The binder covered a patch of β-strands and adjoining loops on an archaeal RNA-binding protein, a surface where hydrophobic side chains lay beside polar and charged ones. It was an antibody Fv, made of heavy and light variable domains. All structures described here were modeled, and the effects on binding are estimates that have not been tested by experiment.

Target sequence: MVMPLNVLEKSVNKRIHLLLKDNRQLEGKLVGYDDYMNMVLEDTEETKDEQVRRIGTVVLRGNNVVAIVPR

Starting design: VH: QVQLQQSGPRLVRPSQTLSLTCAISGDSVSNTDGYWNWIRQSPSRGLEWLGYTHYLDEWKNDYAVSVKSRITVNPDTSRNQFTLQLNSVTPEDTALYYCARRILLGPLDYWGQGTLVTVSS VL: QSALTQPASVSGSPGQSITISCTGTSSDIGGDLLVSWYQQHPDKAPKVLLYYVKKRASGVSSRFSGSKSGNTASLTISGLQAEDQADYHCSSYLSSSAWVFGGGTKLTVL

In silico complex, binder last:
């Protein structure tokens, strides 16, 4: 089992998939993160209610993340 | 628009406590995305991050290792401000002190005007 | 003793381009893309120019650009102007919730 912060460490400058508490999915390039799993994504695509849109740079609070979805 | 206004004494004697205040307008010190920082600047050390206070479900702090044993950063929600207390100061603590806001992992986007504090007898 | 190394000074003539480096370790600059640059004129507080390596803060001229390769971040100022004469500071996130600054670079416009 891989610790969540270990996954983020290996994912910097790579695209990652996130599931959020409000059922949005985000896919974007991981710019950085902190010990609380706050994150910055770039070139981010949001999927909500089966609609996909590009939303650019996103700053996320860690408490909104349910899962990091493996590739 | 966010503004940070600093206040506090500019001369402190060695071994005393340095206390500075940063008043916030245009934002709340309890903004759950906000990190309320103190930074100081001296010719010998340049800019030096000291620490912050942050609210998410509870108040949390992180401090630079160099000052961790002497520093406290406290919020004051009723006055919408936050303070720096640095105990047991020496002349090495003489510096220009700034407060600044960070939103999550962003930059320090708003800075106070700076307070030059001299520690001497 | 800054964790991030910047040249102490850089100079250039009006209209030229200059680059200021900021070198750290795999634990700071090399660990993520949370790099910021601040401009500081005499007797003024620092002002953010760039963050996340290359994103310009609101109102910042496109003459300012940023990049990163390995453990080195770079600020490039093109079309150098007299008002660019200032101190420039890089900043990075360290693991364990700490933030660090470079030692600063004094830019002189000749």
């Amino acid at each position: 089992m891989v610790m969540p912060l270990n996954v983020l460490e290996k994912s910097v400058n790579k695209r990652i998939h996130l599931l959020l508490k409000d059922n949005r999915q985000l896919e974007g390039k991981l710019v950085g993160y902190d010990d609380y799993m706050n994150m910055v994504l770039e070139d981010t695509e949001e999927t909500k209610d089966e609609q996909v849109r590009r939303i650019g740079t996103v700053v996320l609070r860690g408490n909104n993340v349910v899962a990091i979805v493996p590739r | 628009q966010v503004q940070l206004q600093q206040s506090g004494p500019r001369l402190v004697r060695p071994s005393q406590t340095l206390s500075l205040t940063c008043a916030i307008s245009g934002d709340s010190v309890s903004n759950t995305d906000g990190y309320w920082n103190w930074i100081r600047q001296s010719p010998s050390r340049g800019l030096e991050w000291l620490g912050y206070t942050h609210y998410l479900d509870e108040w949390k702090n992180d401090y630079a290792v160099s000052v961790k044993s002497r520093i406290t950063v406290n919020p004051d929600t009723s006055r919408n401000q936050f303070t720096l207390q640095l105990n047991s100061v020496t002349p090495e603590d003489t510096a220009l002190y700034y407060c600044a806001r960070r939103i999550l992992l962003g930059p320090l986007d708003y800075w106070g005007q700076g307070t030059l504090v001299t520690v001497s007898s | 003793q800054s964790a991030l190394t910047q040249p102490a000074s850089v100079s250039g003539s009006p209209g030229q381009s200059i680059t200021i480096s900021c070198t750290g370790t795999s634990s700071d600059i090399g660990g993520d893309l949370l790099v910021s640059w601040y401009q500081q004129h005499p007797d003024k507080a620092p002002k953010v120019l760039l963050y996340y390596v290359k994103k310009r803060a609101s109102g910042v001229s496109s003459r300012f650009s940023g990049s990163k390769s390995g453990n080195t971040a770079s600020l490039t100022i093109s079309g150098l102007q007299a008002e660019d004469q200032a101190d420039y500071h890089c900043s990075s996130y360290l693991s364990s919730s700490a933030w660090v600054f470079g030692g600063g670079t004094k830019l002189t416009v000749l």

Binder residues carry the prefix H: for the heavy chain or L: for the light chain, and target residues have no prefix. Numbering runs sequentially along each chain and follows no antibody scheme.

In the starting design, H:Leu105 of CDR-H3 rested among the target's Tyr33, Asp34, Asn38, Met39 and Val40. CDR-L1 lay against the strand residues Val31 and Gly32 and reached Val12 and Asn13, while CDR-H1 met Arg61. Each variant made one substitution in the current lead, meaning the best design up to that point, and was compared with it. A substitution was carried forward only if its variant became the lead.

## Variant 1: L:Leu34 to Ile

L:Leu34 in CDR-L1, which lay against Gly32, was replaced by its isomer Ile. Predicted affinity was lower, and the starting design remained the lead. The variant could not be placed reliably on the target, so its contacts offered no explanation.

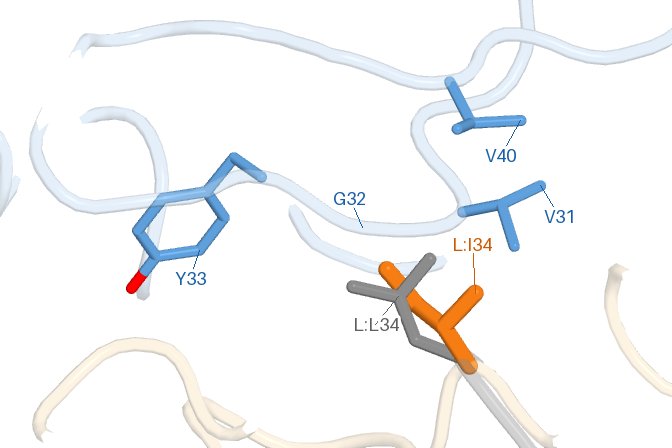
L:Leu34 to Ile near Val31, Gly32, Tyr33 and Val40, with the old side chain gray, the new one orange and target residues blue, as in every close-up. Throughout, dashed lines are the polar contacts of just the one model drawn; only those that persist from model to model count as bonds in the text.

## Variant 2: H:Leu105 to Phe

H:Leu105, nestled among Tyr33, Asp34, Asn38, Met39 and Val40, was changed to Phe. This substitution was expected to reduce affinity greatly. No dependable binding geometry emerged. Phe preserved the hydrophobic character, so its larger, rigid ring may have been the wrong shape for the site.

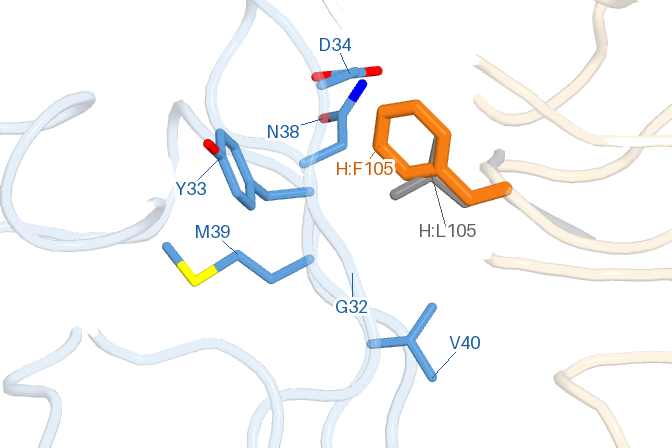
H:Leu105 to Phe, superimposed on the lead's pose, near Tyr33, Asn38 and Val40.

## Variant 3: L:Gly31 to Arg

L:Gly31 in CDR-L1 only grazed Val12 before it was replaced by Arg. Predicted affinity was much higher, and the variant became the current lead.

L:Arg31 lay against Tyr33 and hydrogen-bonded to its backbone. Nearby, L:Asp32 gained contact with Gly32, although L:Tyr52 lost contact with Thr57. Arginine combines a long chain that can pack with a tip that donates hydrogen bonds, and both probably helped at a position that had offered no side chain.

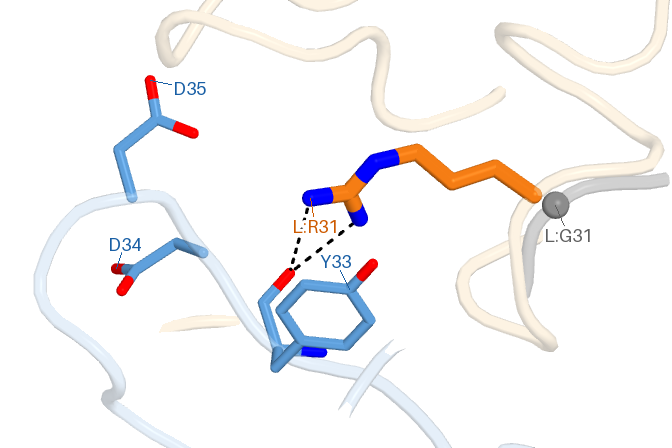
L:Gly31 to Arg beside Tyr33, Asp34 and Asp35.

## Variant 4: L:Leu34 to Phe

Phe was substituted for L:Leu34, which still rested on Gly32. The variant had lower predicted affinity and was set aside. Its ring reached Val31, Gly32, Tyr33 and Val40, and L:Lys55 gained a hydrogen bond to Thr57. These added contacts did not explain the decline, although a bulky ring can touch more of a surface while fitting it less comfortably.

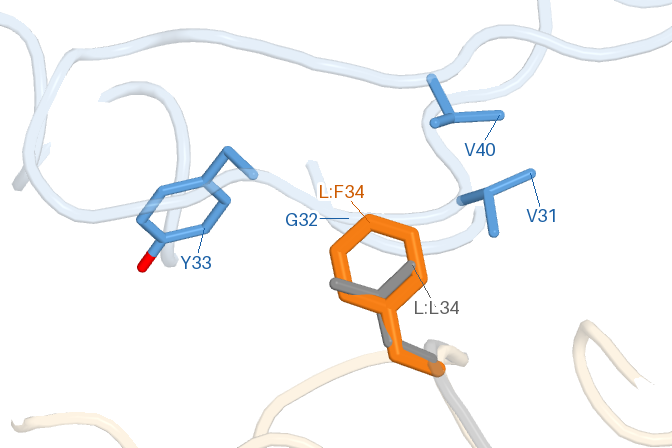
L:Leu34 to Phe with Val31, Gly32, Tyr33 and Val40.

## Variant 5: L:Asp32 to Val

L:Asp32 in CDR-L1, in contact with Val12 and Gly32, was changed to Val. Predicted affinity was far lower, so Asp stayed. The modeled complex was too uncertain to interpret. Val removed both charge and side-chain hydrogen bonding, either of which might have supported the loop's shape.

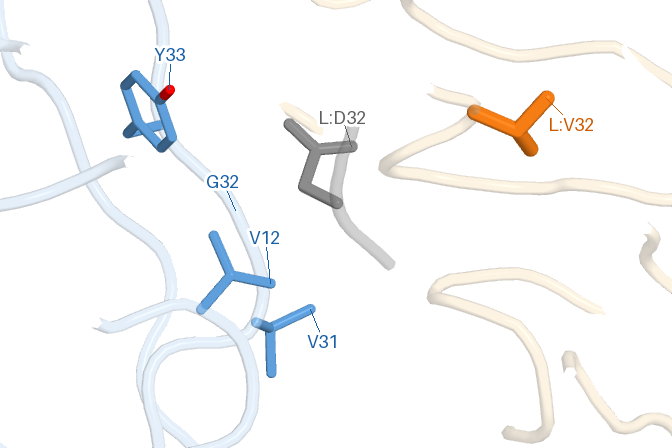
L:Asp32 to Val, overlaid on the lead's pose, near Val12, Gly32 and Tyr33.

## Variant 6: H:Leu105 to Lys

Lys took the place of H:Leu105 in the site bordered by Tyr33, Met39 and Val40. The change was expected to reduce affinity sharply and was not kept. The binder's position became uncertain. A plausible cause was the cost of stripping water from a charged amino group in a largely nonpolar site.

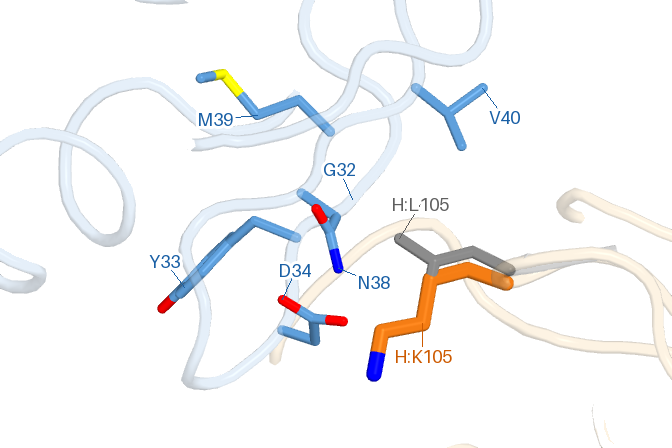
H:Leu105 to Lys, superimposed on the lead's pose, among Tyr33, Asp34, Met39 and Val40.

## Variant 7: H:Leu105 to Pro

The same H:Leu105, with its contacts from Tyr33 to Val40, was changed to Pro. Again predicted affinity was far lower, and no reliable arrangement of the complex was found. Proline's short ring probably could not fill the space that Leu occupied, and it may also have distorted the CDR-H3 backbone.

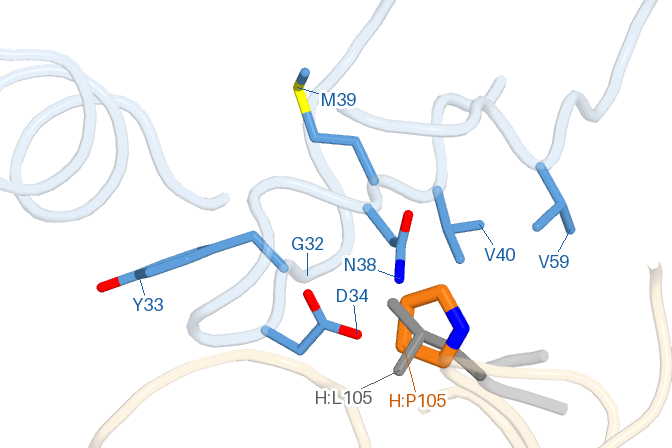
H:Leu105 to Pro with Tyr33, Asn38, Val40 and Val59.

## Variant 8: H:Asp33 to Asn

H:Asp33 in CDR-H1, which formed a salt bridge with Arg61, was replaced by its neutral counterpart Asn. Predicted affinity was essentially unchanged, and the lead kept Asp. H:Asn33 made only glancing contact with Arg61. The salt bridge therefore seemed to contribute little, as is common when water competes for a pair of charges.

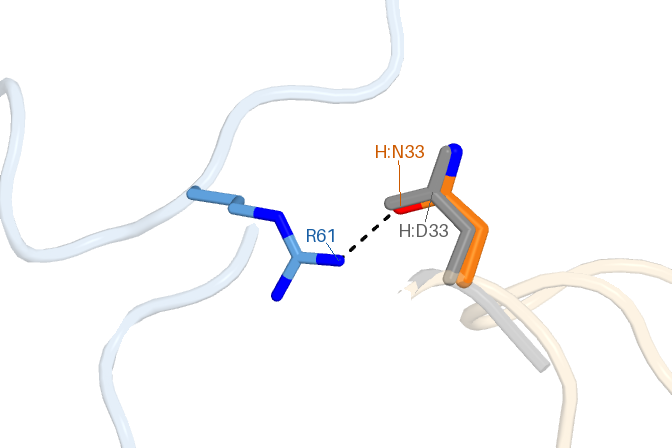
H:Asp33 to Asn beside Arg61.

## Variant 9: L:Leu34 to Ile alongside L:Arg31

L:Leu34, on Gly32, was again changed to Ile, now in a lead containing L:Arg31. The substitution was expected to reduce affinity here too. L:Ile34 touched Val31 and Gly32, while H:Leu105 lost contact with Asn38. Ile branches closer to the backbone than Leu, and that difference may have disturbed the neighboring heavy-chain packing.

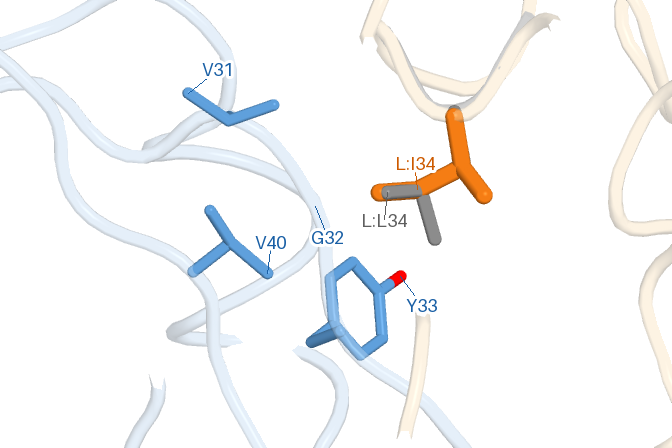
L:Leu34 to Ile beside Val31, Gly32, Tyr33 and Val40.

## Variant 10: L:Leu33 to Asn

L:Leu33 in CDR-L1 touched Asn13 and Val31, and its backbone was hydrogen-bonded to that of Val31. With Asn in its place, predicted affinity was higher, and this variant became the current lead.

L:Asn33 preserved the backbone pairing and the contact with Val31, and added hydrogen bonds to Asn13 and the Val31 backbone. In the same loop, L:Arg31 gained a salt bridge with Asp35, and L:Asp32 a hydrogen bond to the Tyr33 backbone. The amide probably satisfied polar groups that Leu could only cover, and may have helped seat the whole loop.

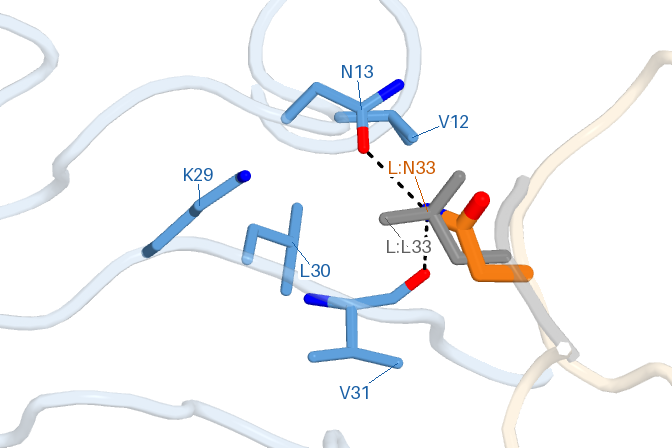
L:Leu33 to Asn near Val12, Asn13 and Val31.

## Variant 11: H:Thr32 to Tyr

H:Thr32 in CDR-H1, whose backbone hydrogen-bonded to Arg61, was changed to Tyr. Predicted affinity stayed about the same, and Thr was retained. H:Tyr32 made the same bond. Because that interaction used the main chain, the identity of the side chain apparently mattered little.

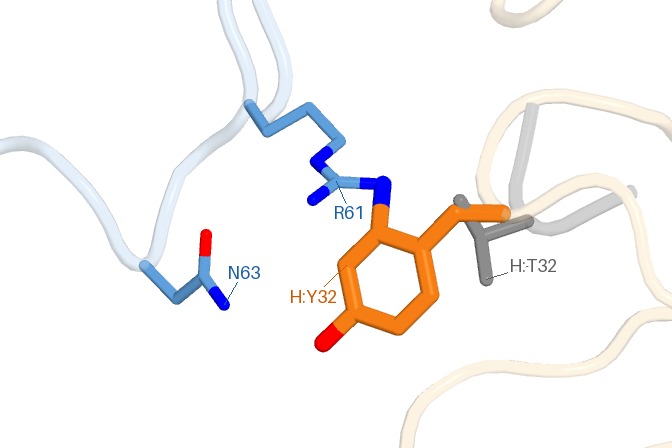
H:Thr32 to Tyr with Arg61 and Asn63.

## Variant 12: L:Asp32 to Arg

L:Asp32 now touched Val12 and Gly32 and bonded to the Tyr33 backbone. Reversing its charge with Arg was expected to reduce affinity greatly, and the lead stood.

L:Arg32 lay against Tyr33 and formed a salt bridge with Asp35. Meanwhile L:Arg31 lost its interactions with those same residues and touched Glu9 instead, and L:Tyr93 gained contact with Asp35. The new arginine appeared to displace its neighbor, so its salt bridge came at the cost of what both L:Arg31 and L:Asp32 had supplied.

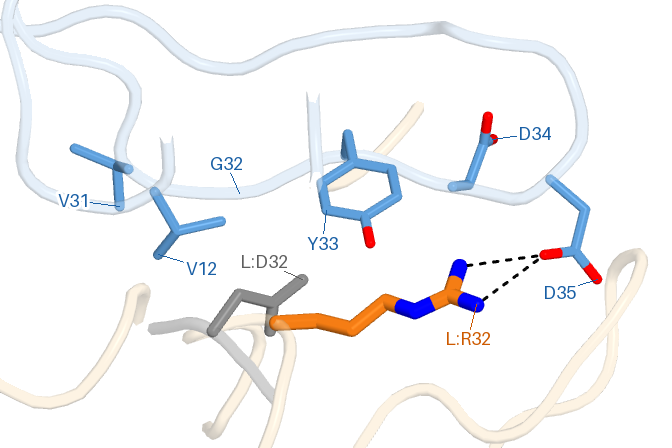
L:Asp32 to Arg near Val12, Gly32, Tyr33 and Asp35.

## Variant 13: L:Asp32 to Lys

Lys replaced L:Asp32 at its contact with Val12, Gly32 and the Tyr33 backbone. The result was a much lower predicted affinity, with no trustworthy placement of the binder. Since neutral Val had also fared badly, positive charge alone could not account for the pattern. Loss of the short, acidic side chain was the likelier common cause.

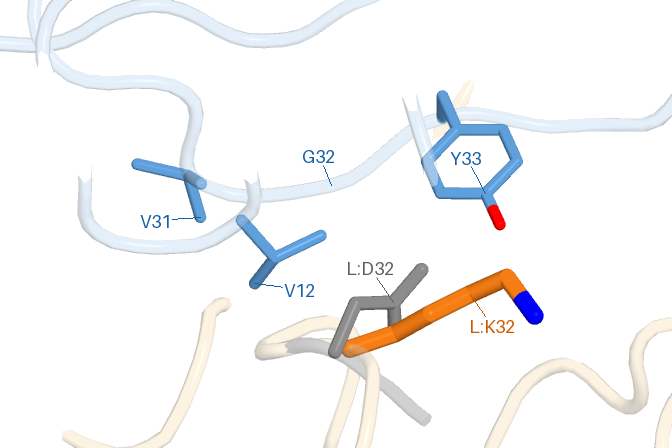
L:Asp32 to Lys with Val12, Val31, Gly32 and Tyr33.

## Variant 14: L:Arg31 to Trp

L:Arg31, which lay on Tyr33, bonded to its backbone and paired with Asp35, was changed to Trp. Predicted affinity was far lower, and Arg was kept. L:Trp31 still touched Tyr33 but made neither polar interaction, and the backbone of L:Ser96 lost its hydrogen bond to Asp35. Packing alone thus seemed insufficient at this position.

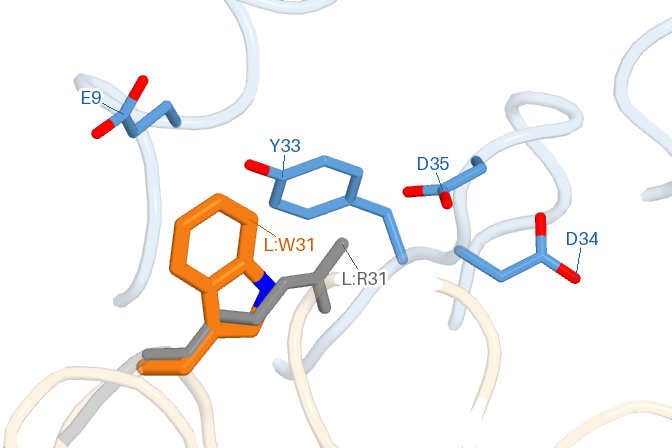
L:Arg31 to Trp near Glu9, Tyr33 and Asp35.

## Variant 15: H:Lys60 to Glu

H:Lys60 in CDR-H2 only brushed Tyr36 in the current lead. Its replacement by Glu was expected to reduce affinity and was not adopted. H:Glu60 made no persistent contact with the target. So small a change in contacts did not explain the result, though repulsion from the acidic Asp34 and Asp35 was a possibility.

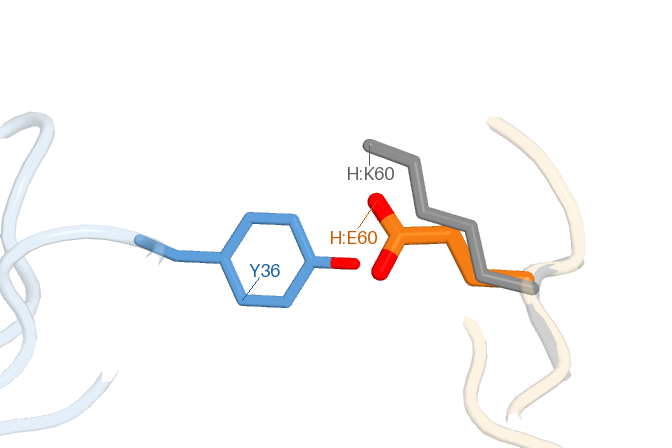
H:Lys60 to Glu beside Tyr36.

## Variant 16: L:Tyr93 to Pro

L:Tyr93 in CDR-L3 rested against Asp34 and, in this lead, hydrogen-bonded to the side chain and backbone of Asp35. When it was changed to Pro, predicted affinity was lower.

L:Pro93 had no stable hold on the target. L:Ser96 gained contacts with Asp34 and Asp35, but the L:Arg31 salt bridge disappeared, as did the hydrogen bonds from L:Asp32 to Tyr33 and from H:Thr32 to Arg61. The serine probably could not compensate for the missing tyrosine and these wider losses.

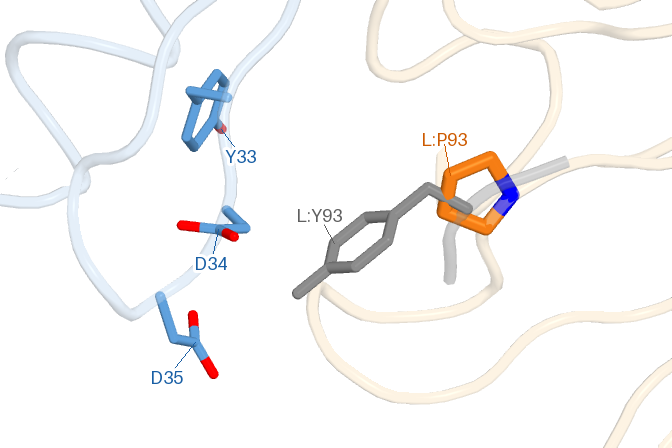
L:Tyr93 to Pro with Tyr33, Asp34 and Asp35.

## Variant 17: L:Tyr93 to Ala

L:Tyr93 was next shortened to Ala, removing the ring that met Asp34 and Asp35. This substitution was also expected to reduce affinity, so Tyr remained. L:Ala93 made no lasting contact, and the backbones of L:Ser96 and L:Ser97 lost their hydrogen bonds to Asp35. Because Ala lacks proline's backbone constraints, the two results together suggested that the tyrosine side chain itself mattered.

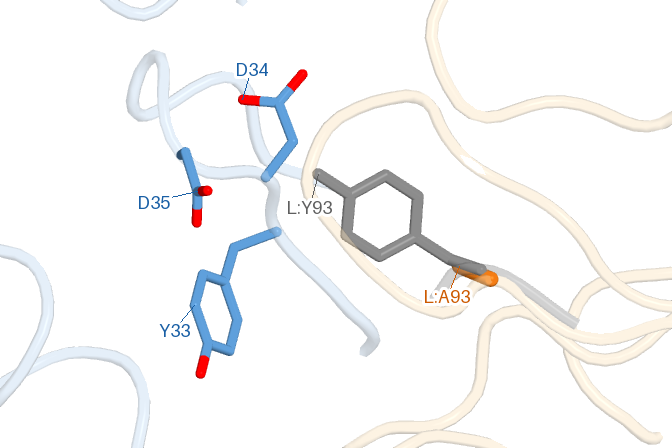
L:Tyr93 to Ala beside Tyr33, Asp34 and Asp35.

## Variant 18: H:Leu104 to Ile

H:Leu104 in CDR-H3, which lay against Val59 in the current lead, was replaced by Ile. Predicted affinity was higher, and the variant became the lead. H:Ile104 contacted Asn38 instead, while L:Tyr93 lost its hydrogen bond to the Asp35 backbone. The branched side chain may have fitted more snugly beside Asn38, but the contacts did not clearly explain the gain.

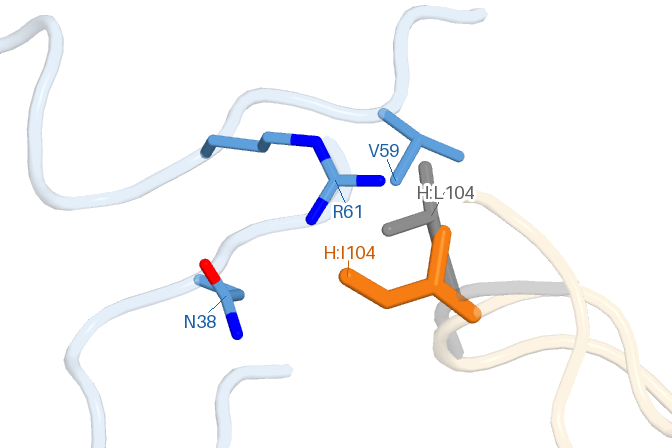
H:Leu104 to Ile near Asn38, Val59 and Arg61.

## The resulting design and the target's preferences

The best design was variant 18, which combined L:Gly31 to Arg, L:Leu33 to Asn and H:Leu104 to Ile. Its predicted affinity was much higher than that of the starting design, and its interface was modeled with confidence.

Final design: VH: QVQLQQSGPRLVRPSQTLSLTCAISGDSVSNTDGYWNWIRQSPSRGLEWLGYTHYLDEWKNDYAVSVKSRITVNPDTSRNQFTLQLNSVTPEDTALYYCARRIILGPLDYWGQGTLVTVSS VL: QSALTQPASVSGSPGQSITISCTGTSSDIGRDNLVSWYQQHPDKAPKVLLYYVKKRASGVSSRFSGSKSGNTASLTISGLQAEDQADYHCSSYLSSSAWVFGGGTKLTVL

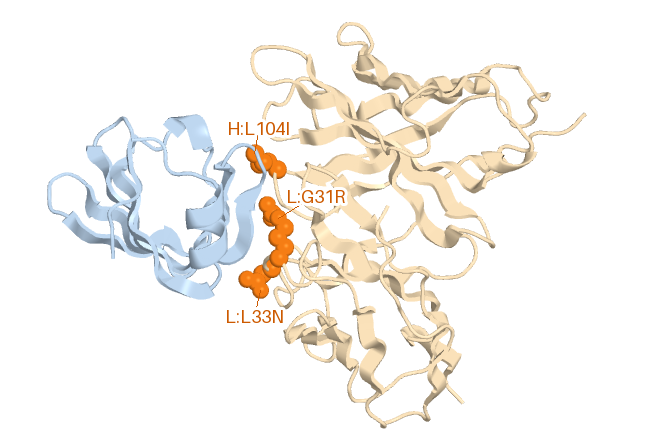
The whole final complex, with the target pale blue, the binder pale orange and the side chains that differ from the start as orange spheres.

The predictions favored a closely fitted hydrophobic center. H:Leu105 suited the site between Tyr33 and Val40, with Ile preferred over Leu at H:104, and L:Leu34 suited the surface over Gly32. Beside this center they favored polar side chains able to bond to the target's backbone: L:Arg31 and L:Asp32 at Tyr33, and L:Asn33 at Val31, with the arginine also reaching Asp35 and the asparagine Asn13. L:Tyr93 was preferred against Asp34, where it may have helped CDR-L3 engage Asp35. The CDR-H1 side chains near Arg61 mattered little in the substitutions tried.

The changes to avoid, by these predictions, were above all Phe, Lys or Pro at H:105, a hydrophobic or basic residue at L:32, and Trp in place of L:Arg31. Smaller penalties came with Ile or Phe at L:34, loss of the ring at L:93, and Glu at H:60. Overall, the models favored aliphatic side chains of matching shape on the strands, bordered by polar groups that met the target's backbone and Asp35.